The target is a bacterial acyl carrier protein.

Target sequence: MPGPSTTPDAAARPAGTPDRASVQSRTGERDRVLSDVVAMITEVIGPDELVGIDIGDDTSFQEDLEVESIEFVALSEQLMARYGAEVDFVGWMASMELDEIIALTVGDLVDFVVAPA

Starting nanobody, numbered sequentially along the chain: EVQLVESGGGLVRAGGSLRLSCAASLRSSDDIIYYAGWFRQDPGKEREFVAAILWSSGYTSYPDSVKGRFTISKDNARNAVYLQMNNLKPEDTAVYYCAVLTYNSRSGRLYKYWGQGTQVTVSS

Backbone model:
């Protein structure tokens, strides 16, 4: 729903009022991408290493998951295999300063994947 | 430590071509290149991303401003990265820097290294 817009809602479906479904669809897509990313992290790190850790948007790869560089490389290759036709992961990583890479969170990654190209 | 040596810059007329080279000196077999890239900068402006290549896979990335005109490539045996620049325009005039992100397979640490830069000047 737009902010202070006068758009009344939604119980009536005017034919030209598009985009609550589009917003909901993008929210669902973000949740799907988050789930996919968590599965990739689990595969790369190993489920035994994640016992007692809830992975969410604020989870830091370096500080919370303690991802080693070799694991980060493996994760990036899985991301490119899964999403690489649609998102420019290489350009994104190359444009970050080292401090930004070290501070990267799972939420940052998910947001990048779902953002429009 | 990694040292980067750039070459290939110079003066060229609009429409011409140049090829930049960057050789990385790795001190240890534990130091592994993750990606290499090229950036450019005019005085007083922020550094602009130009091209990058992931070392293991060869995936590349370019901004729209150079896509189709510039090509990044690598030589694994020489630890070298190249930028072929075709159909050069005056707005491509800048100092070009190579950069390399490495990781150490023993410590897990990441390091980003920059070259000294090489001038490219494209005249009208």
């Amino acid at each position: 729903m737009p902010g202070p817009s006068t758009t009344p809602d939604a119980a009536a479906r005017p034919a030209g009022t598009p985009d609550r479904a589009s917003v909901q669809s993008r929210t669902g897509e973000r949740d799907r991408v988050l789930s996919d990313v968590v599965a990739m992290i689990t595969e790369v790190i190993g489920p035994d290493e994640l016992v007692g850790i809830d992975i969410g948007d604020d989870t830091s790869f370096q500080e919370d998951l303690e991802v080693e560089s070799i694991e980060f490389v493996a994760l990036s290759e899985q991301l490119m295999a899964r999403y690489g036709a649609e998102v420019d992961f290489v350009g994104w990583m190359a444009s970050m300063e080292l401090d930004e890479i070290i501070a990267l969170t799972v939420g940052d990654l998910v947001d990048f994947v779902v953002a429009p190209a | 430590e990694v040292q980067l040596v750039e070459s290939g810059g110079g003066l060229v007329r609009a429409g011409g071509s140049l090829r930049l080279s960057c050789a990385a000196s790795l001190r240890s077999s534990d130091d592994i290149i993750y990606y290499a890239g090229w950036f450019r900068q005019d005085p007083g402006k922020e550094r602009e991303f130009v091209a990058a290549i992931l070392w293991s896979s060869g995936y590349t990335s370019y901004p729209d401003s150079v896509k189709g005109r510039f090509t990044i490539s690598k030589d694994n045996a020489r630890n070298a990265v190249y930028l072929q620049m075709n159909n050069l325009k005056p707005e491509d005039t800048a100092v070009y820097y190579c950069a390399v992100l490495t990781y150490n397979s023993r410590s897990g640490r990441l390091y980003k290294y920059w070259g000294q830069g090489t001038q490219v000047t494209v005249s009208s």

The effect of each swap is inferred from modelling, so structures and outcomes alike are computed rather than measured.

## Design 1

What does p.Leu110Ile do in the binder's CDR3? It is predicted to be strongly deleterious. Leucine only grazes target Ser69, Leu98 and Ile101, yet isoleucine leaves no reliable binding pose. Such faint contacts do not explain the loss.

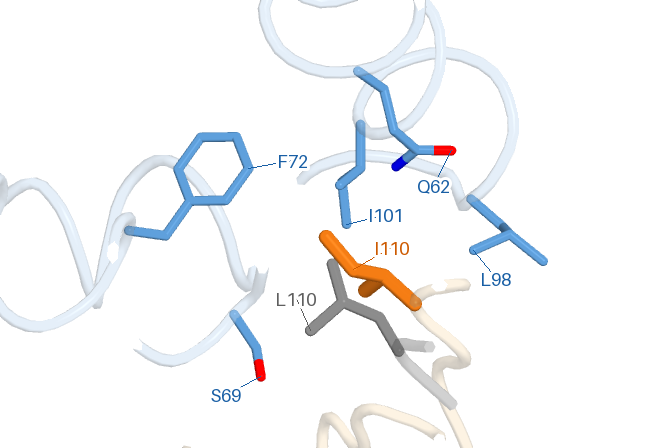
p.Leu110Ile with target Ser69, Leu98 and Ile101, showing the old side chain in gray, the new in orange and the target's residues in blue. Only one of the repeated predictions is pictured each time, with dashes for its possible hydrogen bonds; the text goes by what most predictions agree on, which may be fewer bonds.

## Design 2

How do p.Tyr34Asn (CDR1), p.Ser61Arg (CDR2) and p.Ser107Arg (CDR3) fare together? The predicted effect is severely deleterious. Originally, binder Tyr34 touches target Val73 and hydrogen-bonds to Ser76, while binder Ser61 bonds to target Asp88 and the Gly91 backbone. Binder Ser107 has no consistent partner. The variant docks uncertainly, and no single swap can be blamed.

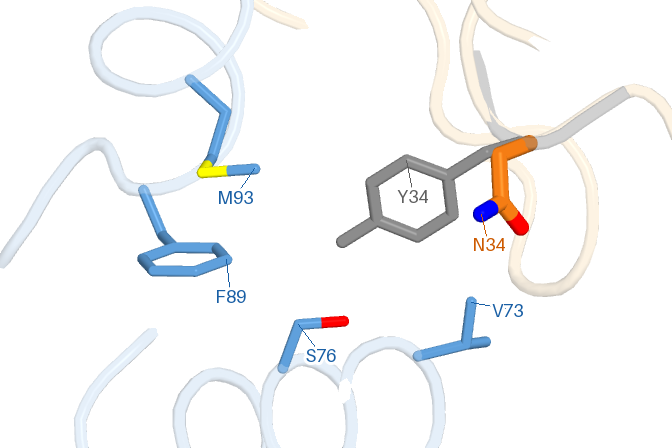
p.Tyr34Asn overlaid on the earlier pose, with target Val73 and Ser76.

## Design 3

What follows from p.Tyr35Phe (CDR1), p.Ser61Tyr and p.Gly108Asn (CDR3)? The set is predicted to be highly deleterious, with no trustworthy pose. Binder Tyr35 had rested on target Ala94, and binder Gly108 had a backbone hydrogen bond to target Ser69. Crowding beside target Asp88 and Val90, where the binder's small Ser61 sat, is one possible cause.

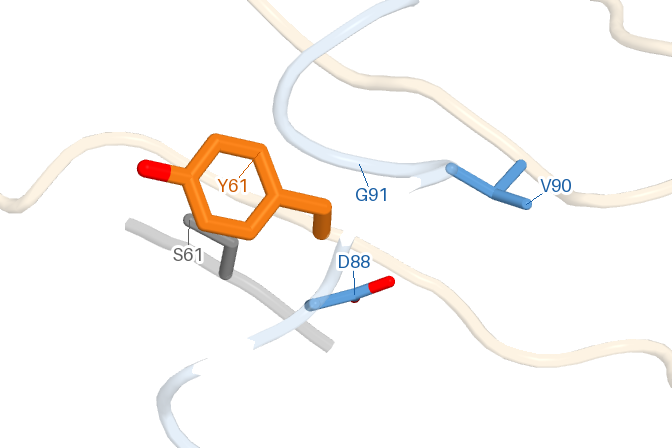
p.Ser61Tyr with target Asp88, Val90 and Gly91.

## Design 4

How does p.Leu54Tyr affect CDR2? It is predicted to be strongly deleterious. Leucine nestles against target Met80 and Val90, whereas tyrosine yields no dependable complex. A rigid ring with a polar tip may fit this greasy patch poorly.

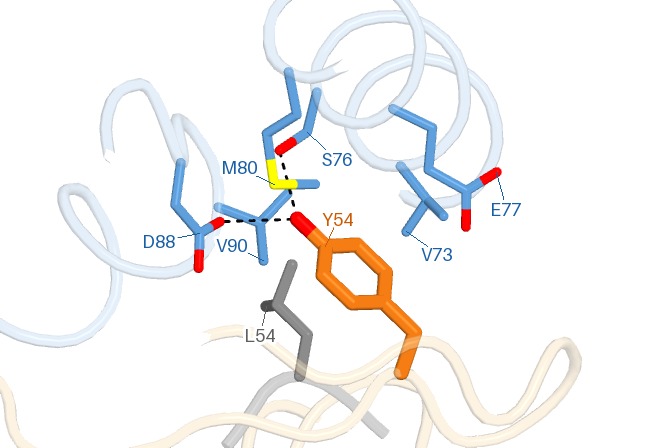
p.Leu54Tyr with target Met80 and Val90.

## Design 5

What happens with p.Tyr103Leu in CDR3? The swap is predicted to be beneficial and replaces the start as the best design so far. Tyrosine lies against target Ser69, Ile70 and Val73; leucine meets Ser69 and Phe72 instead. The smaller hydrophobe may settle better against this helix. Binder Tyr34 also shifts from target Val73 toward Ser76, and binder Leu54 loses target Met80.

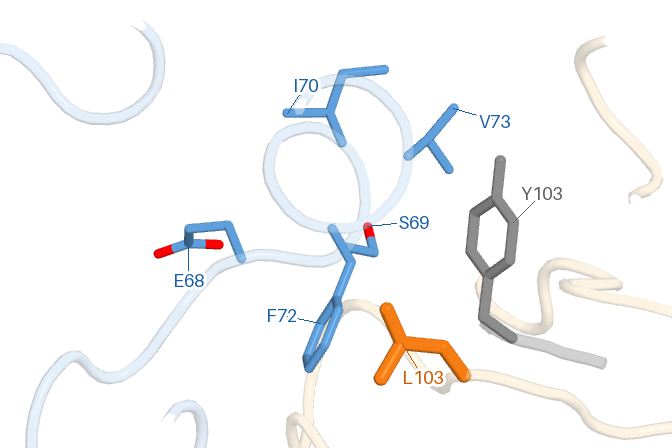
p.Tyr103Leu with target Ser69, Ile70, Phe72 and Val73.

## Design 6

What does p.Tyr34His do on this background? It is predicted to be deleterious. Histidine keeps tyrosine's hydrogen bond to target Ser76 and contact with Phe72, but leans on Val73 rather than Ser76. Since the bond survives, tyrosine's larger ring may matter too.

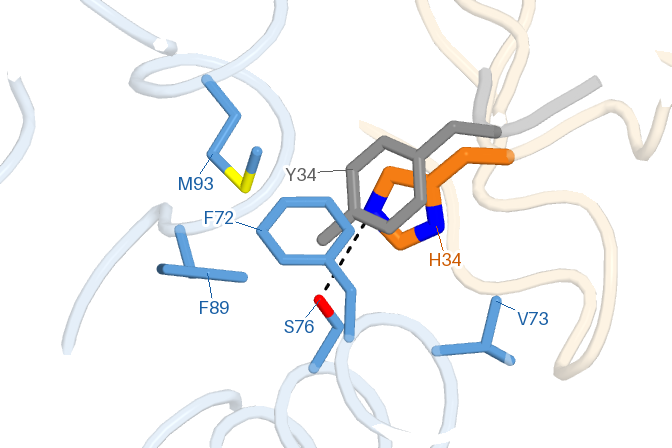
p.Tyr34His with target Phe72, Val73 and Ser76.

## Design 7

What comes of p.Tyr34Phe with the CDR2 swaps p.Ser57His and p.Ser61Thr? Together they are predicted to be severely deleterious, leaving the pose unresolved. Phenylalanine lacks the hydroxyl that bonded to target Ser76, threonine adds a methyl near target Asp88, and histidine replaces a serine that brushed target Glu77. Any could contribute.

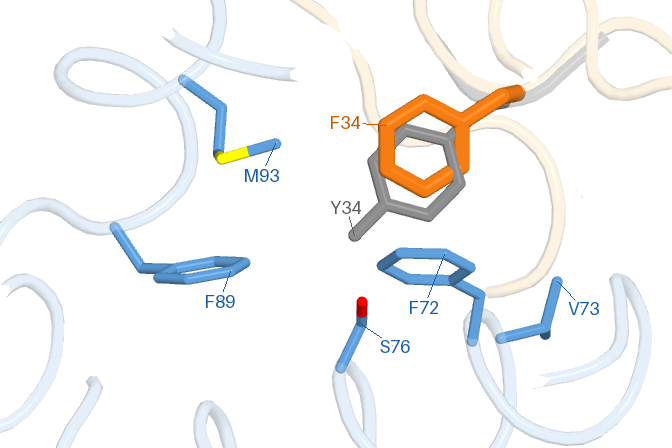
p.Tyr34Phe overlaid on the earlier pose, with target Phe72 and Ser76.

## Design 8

How does the binder respond to p.Tyr34Val, p.Ser61Trp and p.Lys112Trp (CDR3)? A strongly deleterious effect is predicted. Binder Lys112 had hydrogen-bonded to the target's Met96 backbone and touched Leu98. All three swaps replace hydrogen-bonding side chains, which may explain why no credible pose emerges.

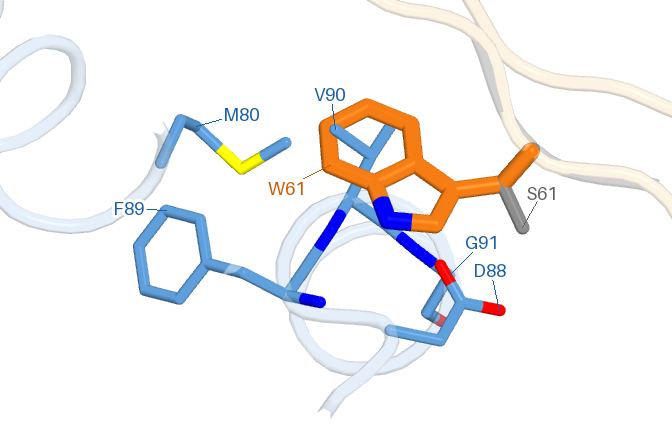
p.Ser61Trp overlaid on the earlier pose, with target Asp88, Val90 and Gly91.

## Design 9

What about p.Ser105Arg, p.Leu110Ile and p.Lys112Asp, all in CDR3? The combination is predicted to be highly deleterious and has no settled pose. Binder Ser105 had skimmed target Ser69, and binder Leu110 had rested on target Ile101. Aspartate cannot donate lysine's hydrogen bond to the target's Met96 backbone, a plausible but unisolated cause.

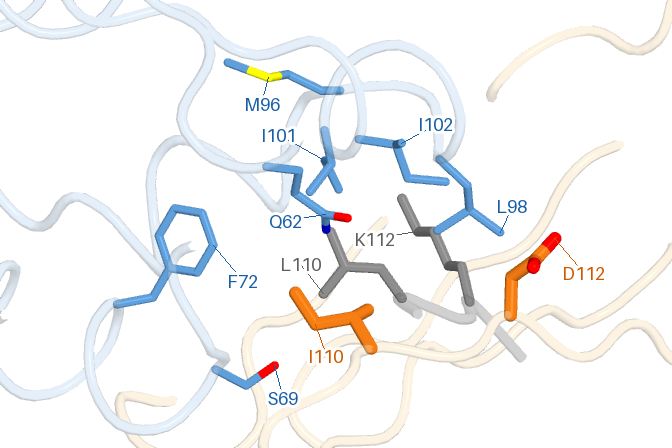
p.Leu110Ile and p.Lys112Asp with target Met96, Leu98 and Ile101.

## Design 10

What does p.Ser105Arg do alone? It is predicted to be deleterious, though less so than the preceding trio. Serine's light touch on target Ser69 disappears, and arginine finds no lasting partner, apparently adding bulk without return.

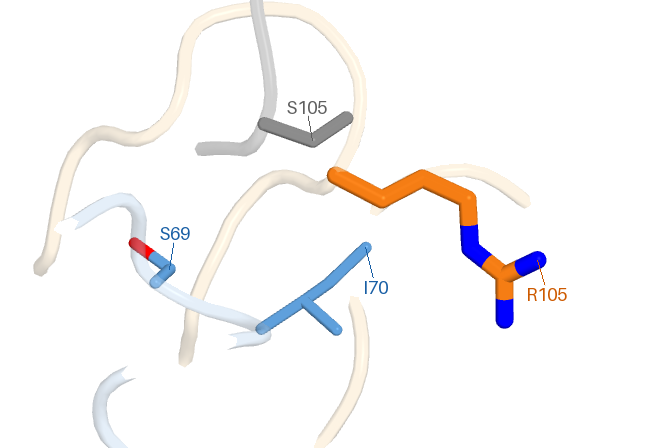
p.Ser105Arg with target Ser69 and Ile70.

## Design 11

How does p.Leu110Ile fare alone, with binder Leu103 present? This time it is predicted to be beneficial, and it is carried forward. Leucine contacts target Ile101, while isoleucine reaches Gln62 and Leu98; binder Leu101 loses its own contact with target Ile101. Only position 103 differs from design 1, suggesting that the branched side chain's fit depends on the rest of the loop.

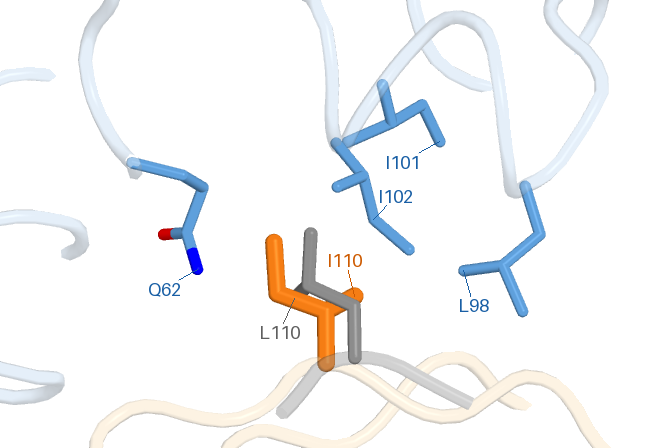
p.Leu110Ile with target Gln62, Leu98 and Ile101.

## Design 12

What is the effect of p.Tyr111Glu in CDR3? It is predicted to be beneficial and joins the best design so far. Both side chains make only glancing contact with target Leu98, so the contacts leave the gain unexplained.

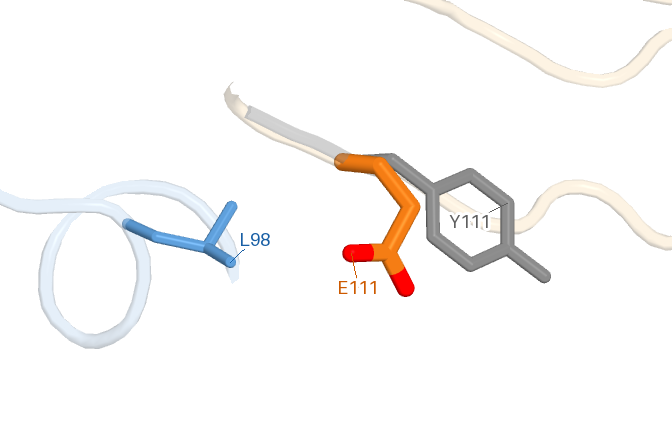
p.Tyr111Glu with target Leu98.

## Design 13

How does p.Ala52Trp play out in CDR2? The prediction is strongly deleterious. Alanine sits just within reach of target Val90 and Ala94, and tryptophan gives no convincing pose. There is probably too little room for its double ring.

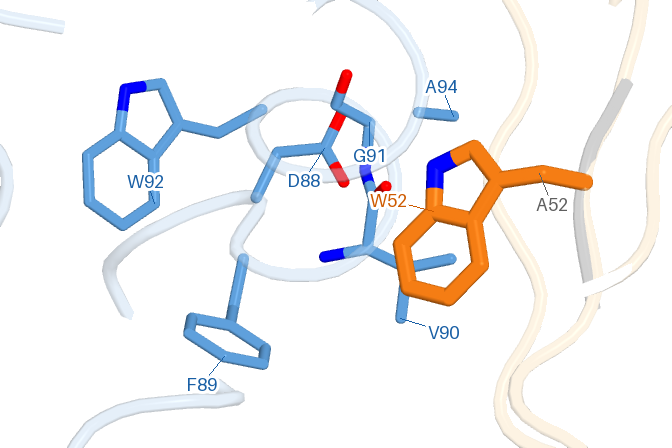
p.Ala52Trp overlaid on the earlier pose, with target Val90 and Ala94.

## Design 14

What do p.Tyr35Met, p.Leu54Met and p.Ser105Lys do together? They are predicted to be beneficial, and all are kept. Binder Met35 adds target Val90 to tyrosine's contacts with Met93 and Ala94. Binder Met54 extends from target Val90 to Met80 and Phe89. Flexible methionines may mould well to this hydrophobic surface.

Where serine only skimmed target Ser69, binder Lys105 forms a hydrogen bond between backbones. Binder Gly108 and Ile110 also gain backbone bonds to target Val67 and Gln62, respectively, although binder Tyr34 and Ile110 lose some packing. The credit cannot be divided among the swaps.

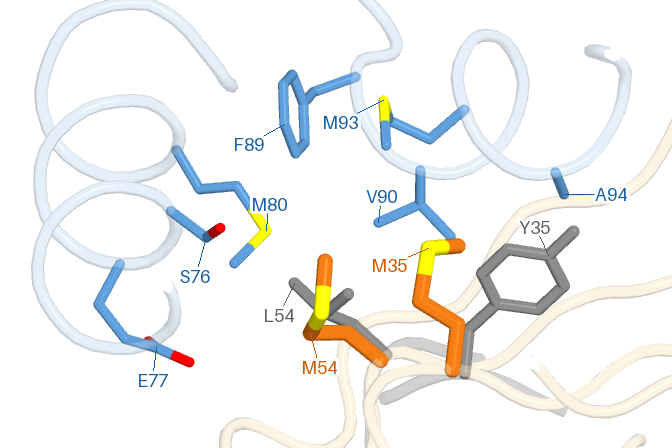
p.Tyr35Met and p.Leu54Met with target Met80, Phe89, Val90, Met93 and Ala94.

## Design 15

What follows from p.Met35Lys? It is predicted to be severely deleterious. Methionine lies against target Val90, Met93 and Ala94, but with lysine the docking becomes unreliable. The two are similar in length, so burying a charge is the likely problem.

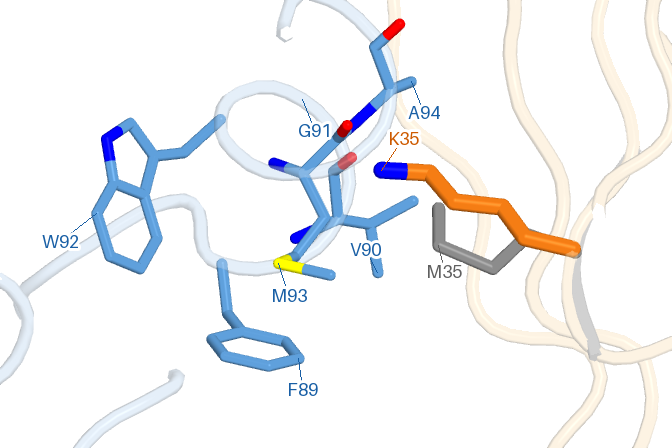
p.Met35Lys overlaid on the earlier pose, with target Val90, Met93 and Ala94.

## Design 16

How does p.Ile32Pro affect CDR1? This swap is predicted to be deleterious. Isoleucine presses against target Ser69, whereas proline holds no regular contact and may also constrain the loop.

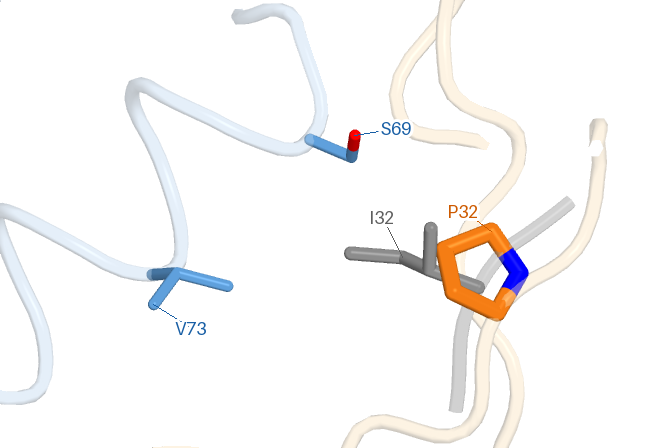
p.Ile32Pro with target Ser69 and Val73.

## Design 17

What does p.Thr60Met do in CDR2? It is predicted to be neutral and is not kept. Threonine scarcely reaches target Val90, and methionine makes no persistent contact, so little seems to be at stake.

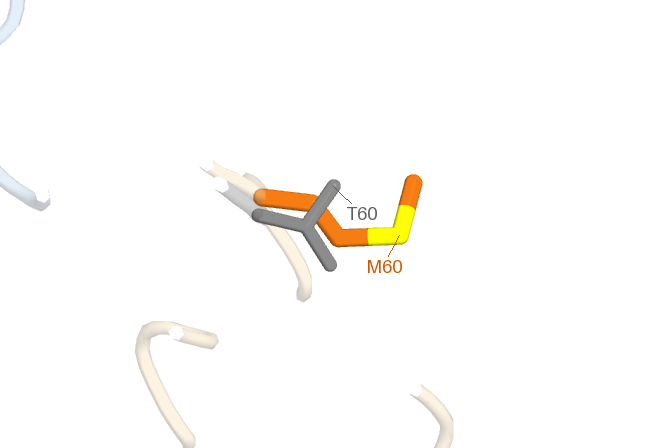
p.Thr60Met, with no target residue close enough to be drawn.

## Design 18

What results from p.Met35Tyr, p.Met54Gly and p.Lys105Ser? The three are predicted to be strongly deleterious. Binder Tyr35 bonds to the target's Met93 backbone but gives up Val90. Binder Gly54 loses target Met80 and Phe89 and hardly reaches Val90. The backbone bonds from binder positions 105 and 108 also vanish. Tyr35 and Ser105 were both tolerated in earlier binders, so the missing side chain at 54 is the likeliest main cause.

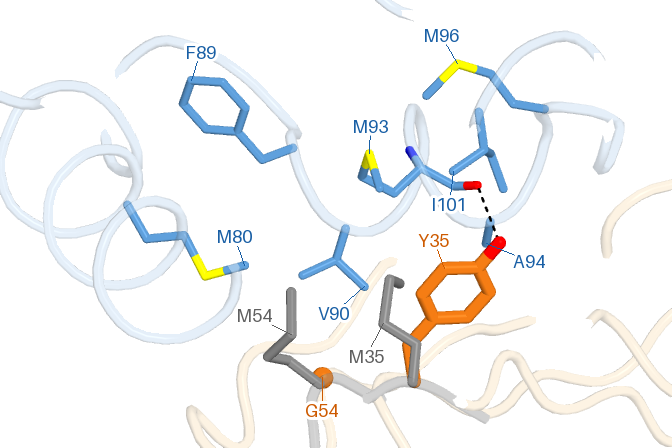
p.Met35Tyr and p.Met54Gly with target Met80, Phe89, Val90, Met93 and Ala94.

## What the predictions favor

Design 14 is the best overall, with a confidently modelled interface and a far better predicted result than the start. It carries p.Tyr35Met, p.Leu54Met, p.Tyr103Leu, p.Ser105Lys, p.Leu110Ile and p.Tyr111Glu.

Final sequence: EVQLVESGGGLVRAGGSLRLSCAASLRSSDDIIYMAGWFRQDPGKEREFVAAIMWSSGYTSYPDSVKGRFTISKDNARNAVYLQMNNLKPEDTAVYYCAVLTLNKRSGRIEKYWGQGTQVTVSS

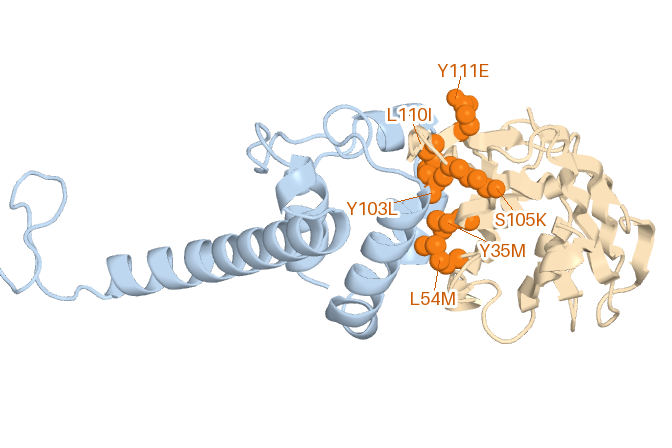
The final complex, with the target pale blue, the binder pale orange and side chains that differ from the start as orange spheres.

The predictions favor flexible, uncharged side chains against target Met80, Phe89, Val90, Met93 and Ala94. Binder Met35 and Met54 supply these, flanked by Phe49 and Tyr59. Around that patch, binder Tyr34, Ser56, Ser61 and Lys112 hydrogen-bond to target Ser76, Glu77, Asp88 and the Met96 backbone, respectively. Positions 61 and 112 were changed only in combinations, so the case for keeping them is less direct.

Near target Ser69, Gln62 and Ile101, the models favor aliphatic binder residues: Ile32, Leu103 and, provided Leu103 is present, Ile110. Binder positions 105 and 108 add backbone bonds, and Glu111 is favored for unclear reasons.

In the binder, the predictions argue against lysine at 35, tryptophan at 52, tyrosine and probably glycine at 54, proline at 32, histidine at 34 and arginine at 105.